# Side-chain recognition between a minibinder and YgiN

The target is the quinol monooxygenase YgiN from Pseudomonadota, and the binder is a helical miniprotein of 93 residues.

Target sequence: MSSSSQSLTAASAQGKKAQALNHGLLVTLDAKAGKQDQVATLLSNALNAAARESGTVTWYAYRITDTKFGIFDTFVDEHSRHAHLQGDIARALEQVGADVLDGAPQIQPISIVAAKI

Starting design: SEEMVEKLKEVFEGGEVDVEKAVEFIRELVEKLKKGEISASEVLFYVVTLFLEMPTREEVERVGKELLEVAKGHPEALKIVEEMVEYWKKRLQ

Here is the predicted structure of the unmutated complex.
Amino acid sequence: MSSSSQSLTAASAQGKKAQALNHGLLVTLDAKAGKQDQVATLLSNALNAAARESGTVTWYAYRITDTKFGIFDTFVDEHSRHAHLQGDIARALEQVGADVLDGAPQIQPISIVAAKI
Amino acid sequence: SEEMVEKLKEVFEGGEVDVEKAVEFIRELVEKLKKGEISASEVLFYVVTLFLEMPTREEVERVGKELLEVAKGHPEALKIVEEMVEYWKKRLQ
Repeated sequence: MSSSSQSLTAASAQGKKAQALNHGLLVTLDAKAGKQDQVATLLSNALNAAARESGTVTWYAYRITDTKFGIFDTFVDEHSRHAHLQGDIARALEQVGADVLDGAPQIQPISIVAAKI
Repeated sequence: SEEMVEKLKEVFEGGEVDVEKAVEFIRELVEKLKKGEISASEVLFYVVTLFLEMPTREEVERVGKELLEVAKGHPEALKIVEEMVEYWKKRLQ
């Protein structure tokens, strides 16, 4: 019956969502000297934007050195990753990145081999 | 600039934008800009960072209306706030 098939499809979709850490991004941000606190603040303030993205499963913004930062995030699928790259965080970086970053963000799509949350 | 970062954090401490604190924050940016203590690009940075936190078009419109009144104190600040209100309204739902 159509209902049983729909239920299995729904359970499969839910299991797929639980396994939706297959797609990710590694982003590196190099702050201009003297702008590192602004970059940290921008990343901190981007949390709500990341939270609004239903297809973004995890999102970590982190500091590597005084002036070097990164973002690691994961997505339910390729579409969601693409939507993130067209989202509000990307737009904010377009607006202010040249003023606070030393060069463009380096963006590396990745495939997640294993994850524990 | 550390002072302004801390004040920006206070605007959102309650989980939602505190409009009176946002207005005070922009007023301080305008005062610093008048005194030459910060640049127009620094004002743009803080305005973008402020709007990035806002979850909806309605909030941008509501808060933006209040910020425009204070930004009238300086022509460059007014231009920045006007442009960012229009930009972020179009981005948000």

All structures and binding effects described here are computed predictions, not measurements.

The binder lays its third helix across a helical face of the target. Binder Phe45 rests against target Gln38, Leu42, Val96 and Val100, and binder Val48 against target Ala92, Gln95 and Val96. Binder Thr49 meets target Thr41, Leu42 and Asn45, while binder Leu52 lies among target Asn45, Ala46, Ala49, Asp88 and Ala92. The binder's first helix reaches target Thr41, and its fifth runs past target Asp88, Arg91 and Gln95.

Each step is compared with the parent sequence, the best design up to that point.

## L52F/M84F

With L52F/M84F, the binder is predicted to bind much more weakly, and no reliable pose emerges. Binder Leu52 fits beside small target residues such as Ala46 and Ala92, while binder Met84 touches target Gln95. Rigid rings may be hard to accommodate at either position.

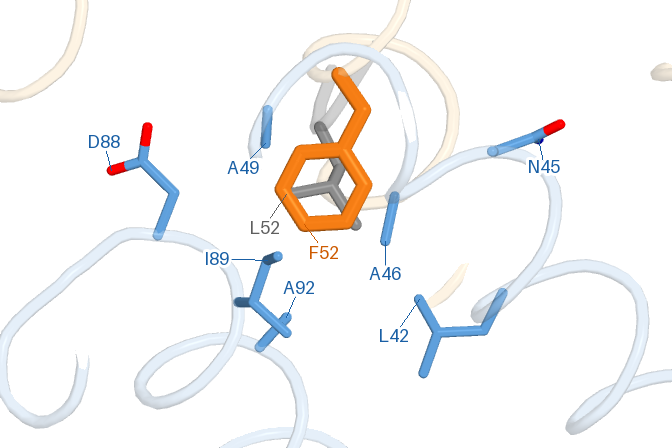
L52F beside target Ala46, Ala49 and Ala92, with the old side chain gray, the new one orange and target residues blue. Only one of the repeated predictions is pictured each time, with dashes for its possible hydrogen bonds; the text counts only contacts that most of the models share.

## L52H/Y87I

The L52H/Y87I variant is predicted to bind much more weakly. Its placement is uncertain. Histidine brings a polar ring to the binder's largely nonpolar contact at 52, and isoleucine removes the binder ring that leans on target Arg91. Either could be responsible.

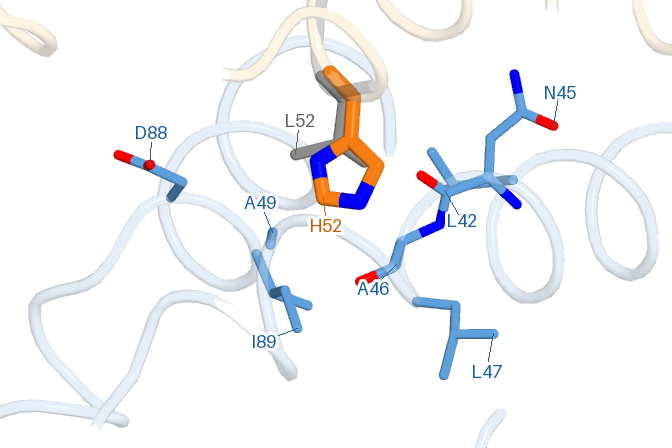
L52H, overlaid on the parent pose, near target Leu42, Ala46 and Ile89.

## F45Y/V48S

Much weaker binding is predicted for F45Y/V48S, which finds no dependable orientation. Both original binder residues cover target Val96. Each mutation adds a hydroxyl, which is costly to bury without a hydrogen-bond partner and may suit this hydrophobic patch poorly.

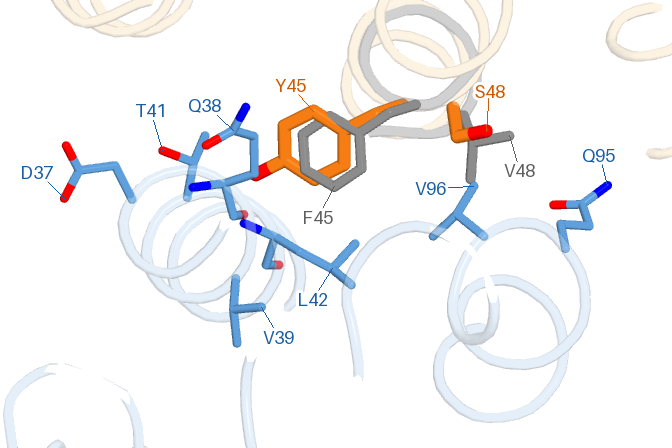
F45Y/V48S, overlaid on the parent pose, near target Leu42, Gln95 and Val96.

## L52Y/R91M

L52Y/R91M is predicted to bind much more weakly, without a well-defined complex. Tyrosine enlarges binder residue 52. Methionine at binder position 91 ends a close approach to the like-charged target Arg91, but also removes the possibility of a salt bridge with target Asp88.

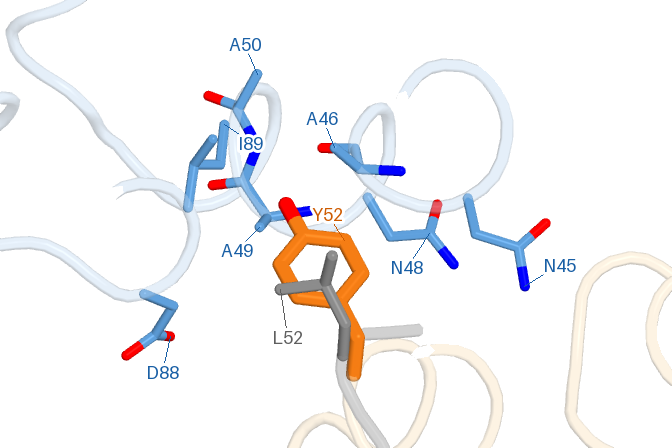
L52Y, overlaid on the parent pose, near target Asn45, Ala49 and Asp88.

## L44A/T49N

After L44A/T49N, the design is predicted to bind much more weakly and cannot be placed reliably. Binder Leu44 only grazes the target, whereas binder Thr49 sits against target Thr41, Leu42 and Asn45. The more polar asparagine is a plausible culprit, though Leu44 could also support the binder's fold.

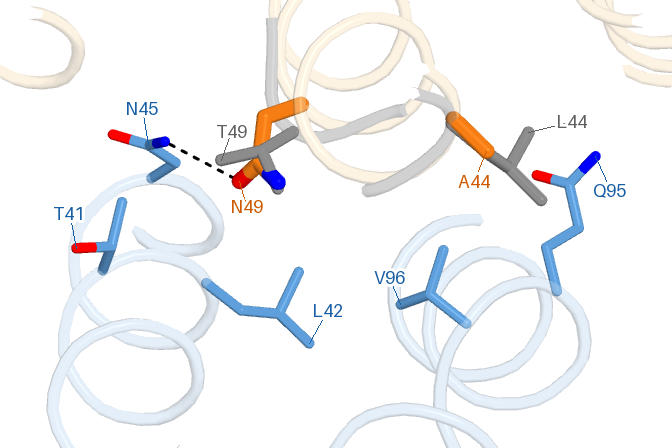
T49N/L44A with target Thr41, Leu42, Asn45, Gln95 and Val96.

## F45Y/L52A

The pair F45Y/L52A is predicted to bind much more weakly, with no trustworthy pose. Binder position 45 takes a hydroxyl beside hydrophobic target residues, while position 52 loses most of the side chain that reaches target Ala46 and Ala92. Their separate costs are unknown.

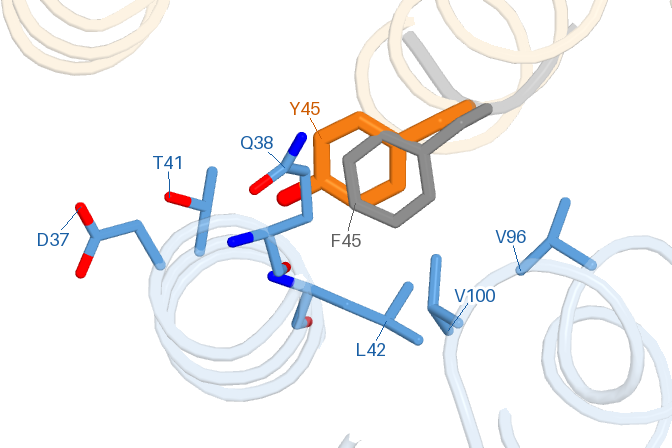
F45Y, overlaid on the parent pose, near target Gln38, Leu42 and Val100.

## L92F

L92F is predicted to bind more tightly and becomes the parent sequence. Binder Leu92 touches target Arg52, yet its replacement makes no persistent target contact here. The benefit may be indirect, as the interface shifts: binder Pro55 meets target Arg52 and binder Ser41 meets target Asp99, while binder Thr49 loses its backbone hydrogen bond to target Asn45.

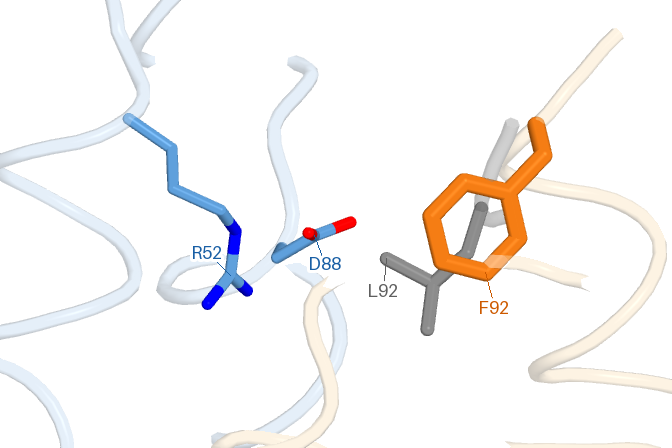
L92F with target Arg52 and Asp88.

## L44F/L52P

With L44F/L52P, the binder is predicted to bind more weakly, and it adopts a different pose. Binder residue 44 moves from the edge of target Gln95 and Val96 to target Ala49 and Arg52. Binder Pro52 meets only target Asn45, abandoning leucine's contacts. Proline lacks a backbone hydrogen-bond donor and may distort the helix.

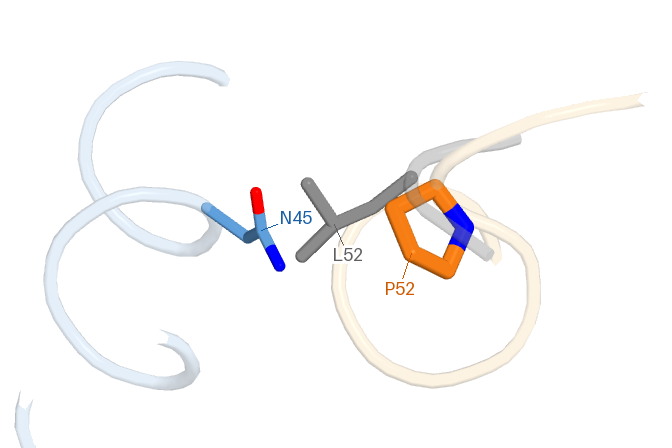
L52P near target Asn45, with the old binder overlaid on the new pose.

## T49V/M54Q

T49V/M54Q is predicted to bind much more weakly. Binder Val49 keeps threonine's contact with target Asn45 and adds target Leu42, while binder Gln54, like methionine, only brushes target Arg52. Farther away, binder Tyr87 and Trp88 lose touch with target Gln95. The local contacts do not explain so large a decline.

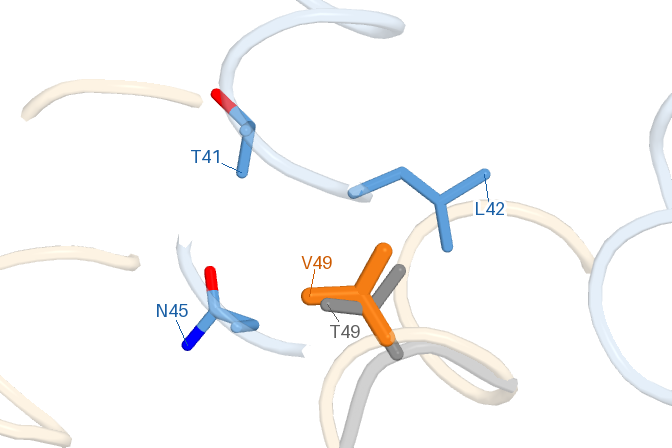
T49V with target Thr41, Leu42 and Asn45.

## F45L/M84H

Weaker binding is predicted for F45L/M84H. Binder Leu45 still meets target Gln38 and Val96 but falls short of Leu42 and Val100, and binder His84 has only a glancing contact with target Gln95. Hydrophobicity at 45 may be insufficient without the reach of phenylalanine.

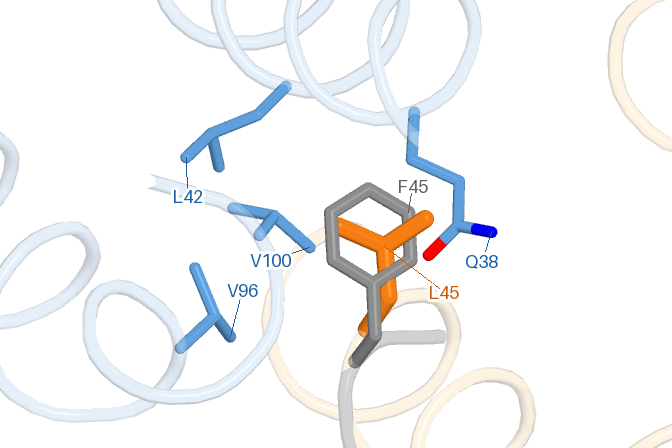
F45L with target Gln38, Leu42, Val96 and Val100.

## L52K/R91I

The L52K/R91I design is predicted to bind much more weakly, and its position is unresolved. Lysine brings a charge to the binder site facing target Ala46 and Ala92, while isoleucine cannot maintain the binder's salt bridge to target Asp88. Both changes are plausible liabilities.

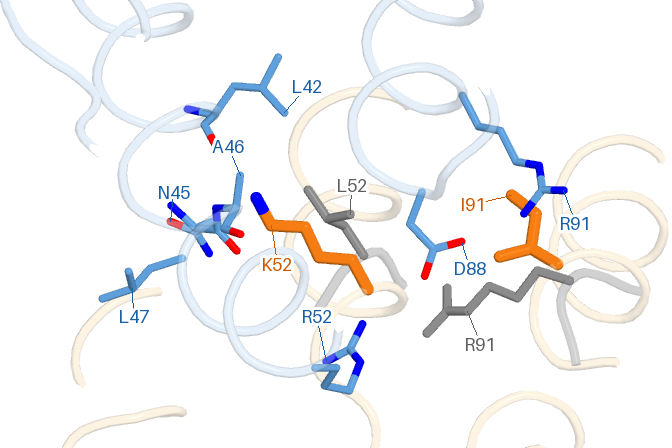
L52K/R91I, overlaid on the parent pose, near target Ala46, Arg52 and Asp88.

## S41E/M84Q

S41E/M84Q is predicted to bind much more tightly and is carried forward. Both mutated binder residues now touch the target more lightly, Glu41 at target Asp99 and Gln84 at target Arg91 and Gln95. Meanwhile the binder's first helix gains contacts, with Val5 against target Asp37 and Gln38 and Leu8 against target Thr41. Better seating of that helix may explain the gain, but neither mutation can be credited alone.

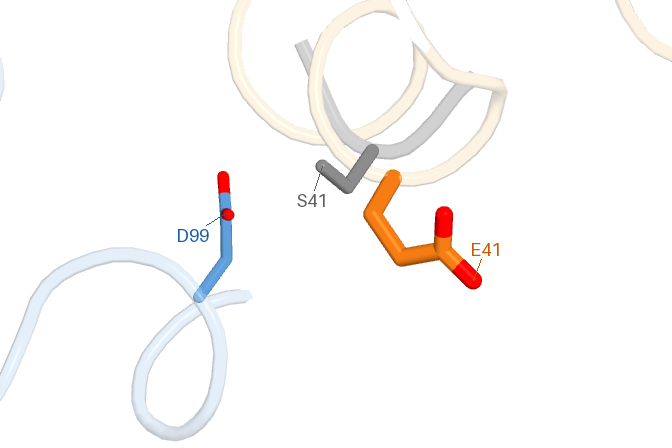
S41E beside target Asp99.

## F12L/L52F

For F12L/L52F, much weaker binding is predicted. Binder Leu12 engages target Asn45 more fully, and binder Phe52 adds target Leu42 and Ala49 while losing Asn45. However, binder Val5 and Leu8 lose their recently gained contacts. The local gains may come at the expense of the overall fit.

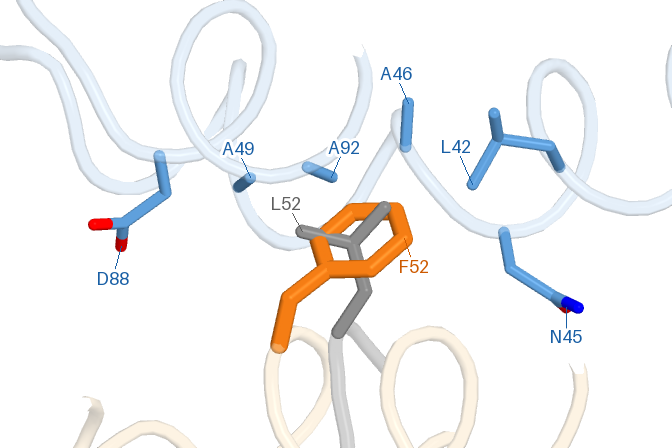
L52F with target Leu42, Ala46, Ala49 and Ala92.

## E53G/W88Y

With E53G/W88Y, the binder is predicted to bind more tightly, and both mutations enter the parent sequence. Binder Gly53 gives up contact with target Asn45 but keeps the backbone hydrogen bond to target Asn48. Binder Tyr88, like tryptophan, rests against target Asp88.

The smaller residues may let the surfaces settle together. Binder Phe12 now meets target Asn45, binder Leu52 reaches target Leu42, and binder Gln84 hydrogen-bonds to target Arg91.

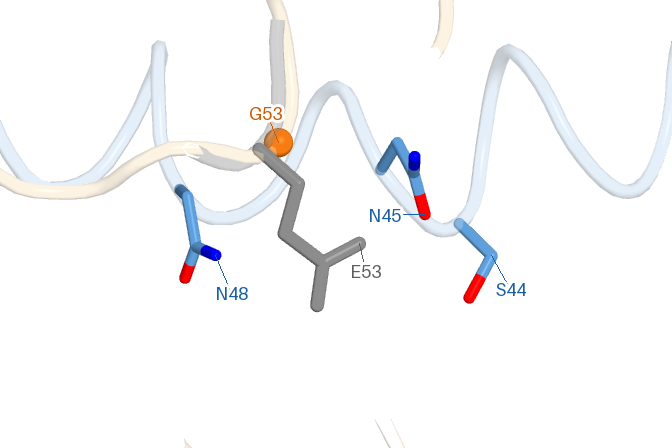
E53G with target Ser44, Asn45 and Asn48.

## F45N/G53T

F45N/G53T is predicted to bind much more weakly. Binder Asn45 forms hydrogen bonds to target Gln38 and Asp99, and binder Thr53 adds one to target Asn48. Yet the ring's contacts with target Leu42 and Val100 disappear, suggesting that these polar bonds do not repay the lost hydrophobic burial.

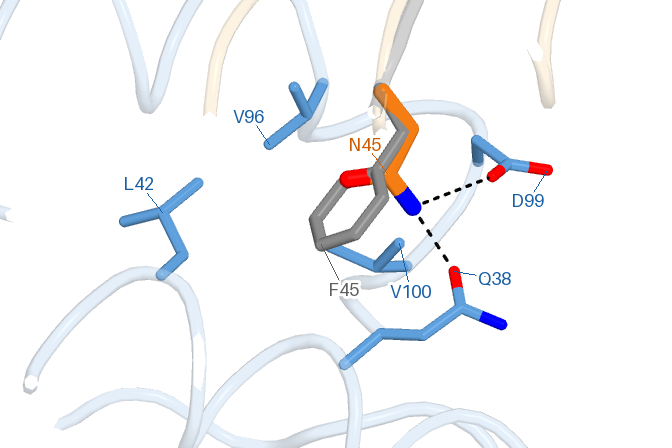
F45N with target Gln38, Leu42, Val96, Asp99 and Val100.

## E41A/L52A

The E41A/L52A variant is predicted to bind much more weakly. Binder Ala41 removes a like-charge pairing with target Asp99, but also most of that contact. Binder Ala52 only skims the surface, whereas leucine reaches target Leu42, Ala46, Ile89 and Ala92. Leaving this hollow unfilled is the likelier cost.

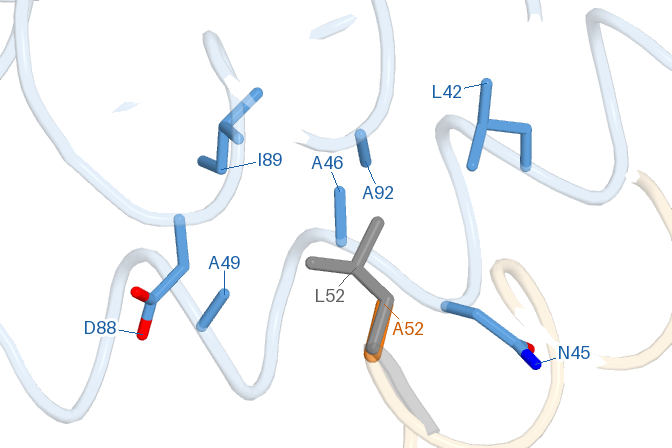
L52A with target Leu42, Ala46, Ile89 and Ala92.

## G53A/Y87R

Much weaker binding is predicted after G53A/Y87R. Binder Ala53 keeps the backbone bond to target Asn48 and adds contact with target Asn45. Binder Arg87 loses tyrosine's hydrogen bond to target Asp88 and brings positive charge close to target Arg91, which also loses its bond to binder Gln84. Repulsion may contribute, although the alanine cannot be excluded.

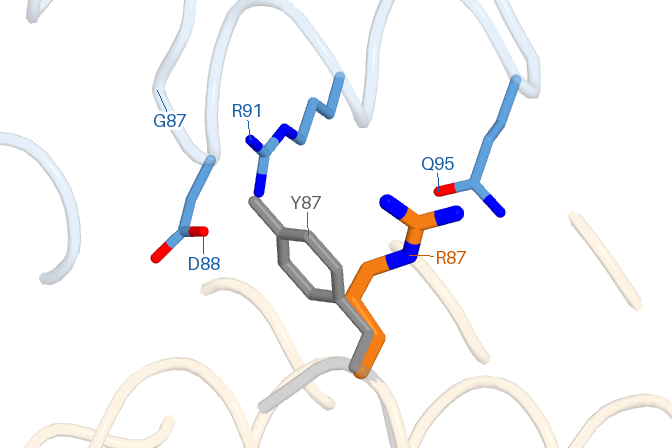
Y87R with target Asp88, Arg91 and Gln95.

## K9A

K9A is predicted to bind about as tightly as the parent sequence, which is retained. Binder Lys9 only brushes target Thr41, and alanine makes no lasting contact. This peripheral side chain appears to contribute little.

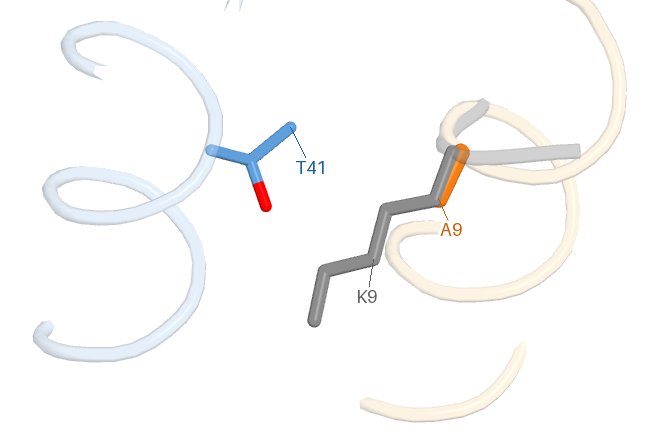
K9A near target Thr41.

## T49R/Y88E

T49R/Y88E is predicted to bind much more weakly, with no convincing pose. A long, charged arginine replaces the compact binder threonine beside target Thr41, Leu42 and Asn45. Glutamate replaces the binder ring next to target Asp88, inviting repulsion. Either mismatch could disrupt the interface.

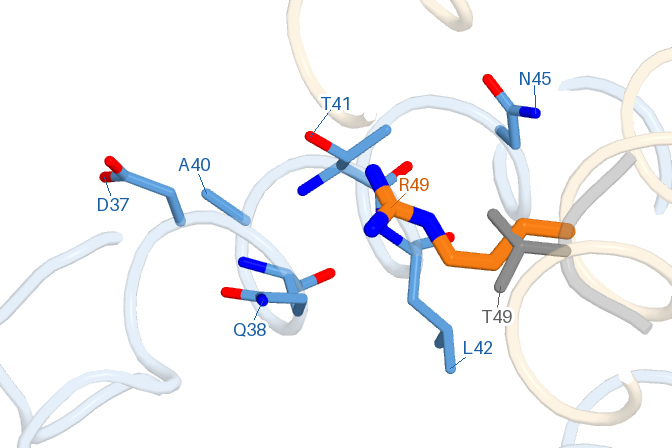
T49R, overlaid on the parent pose, near target Thr41, Leu42 and Asn45.

## The final design and the target's preferences

The best design carries S41E/E53G/M84Q/W88Y/L92F. It has a confidently modelled interface and is predicted to bind much more tightly than the starting design.

Final sequence: SEEMVEKLKEVFEGGEVDVEKAVEFIRELVEKLKKGEISAEEVLFYVVTLFLGMPTREEVERVGKELLEVAKGHPEALKIVEEQVEYYKKRFQ

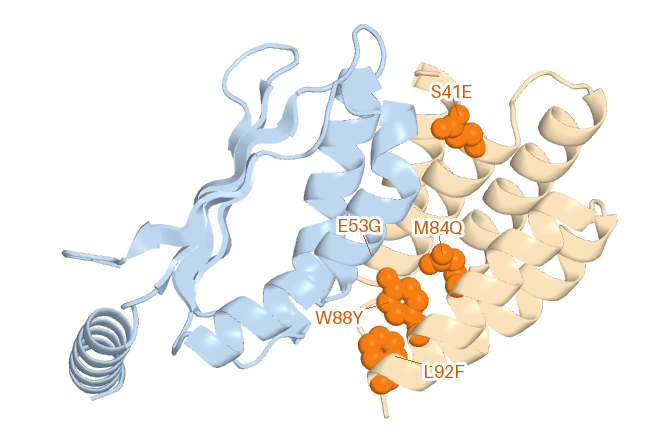
The final complex, with the target pale blue, the binder pale orange and side chains that differ from the start as orange spheres.

The predictions favor an intact core on the binder's third helix. Phe45 supplies a nonpolar ring for target Leu42, Val96 and Val100, with Val48 alongside. Compact Thr49 lies against target Asn45, and branched, aliphatic Leu52 fits among target Leu42, Ala46, Ile89 and Ala92. Every variant altering these binder residues is predicted to bind more weakly, although each carries two mutations, which limits conclusions about any one position.

Around this core, the predictions favor binder Val5, Leu8 and Phe12 seated against the target, and Gly53 bonding through its backbone to target Asn48. On the binder's fifth helix, Gln84 and Tyr87 offer hydrogen bonds to target Arg91 and Asp88, respectively. Binder Tyr88 and Arg91 provide a ring and a positive charge for target Asp88, and binder Phe92 ends up against target Arg52. Binder Glu41 is tolerated beside target Asp99 despite their like charges.

The predictions disfavor smaller or more polar residues at binder position 45, and rings, charge, proline or truncation at 52. They also caution against trading the binder's tyrosines at 87 and 88 for charges that match their target neighbors. The gains come from mutations around the core, apparently through a better fit of the interface as a whole.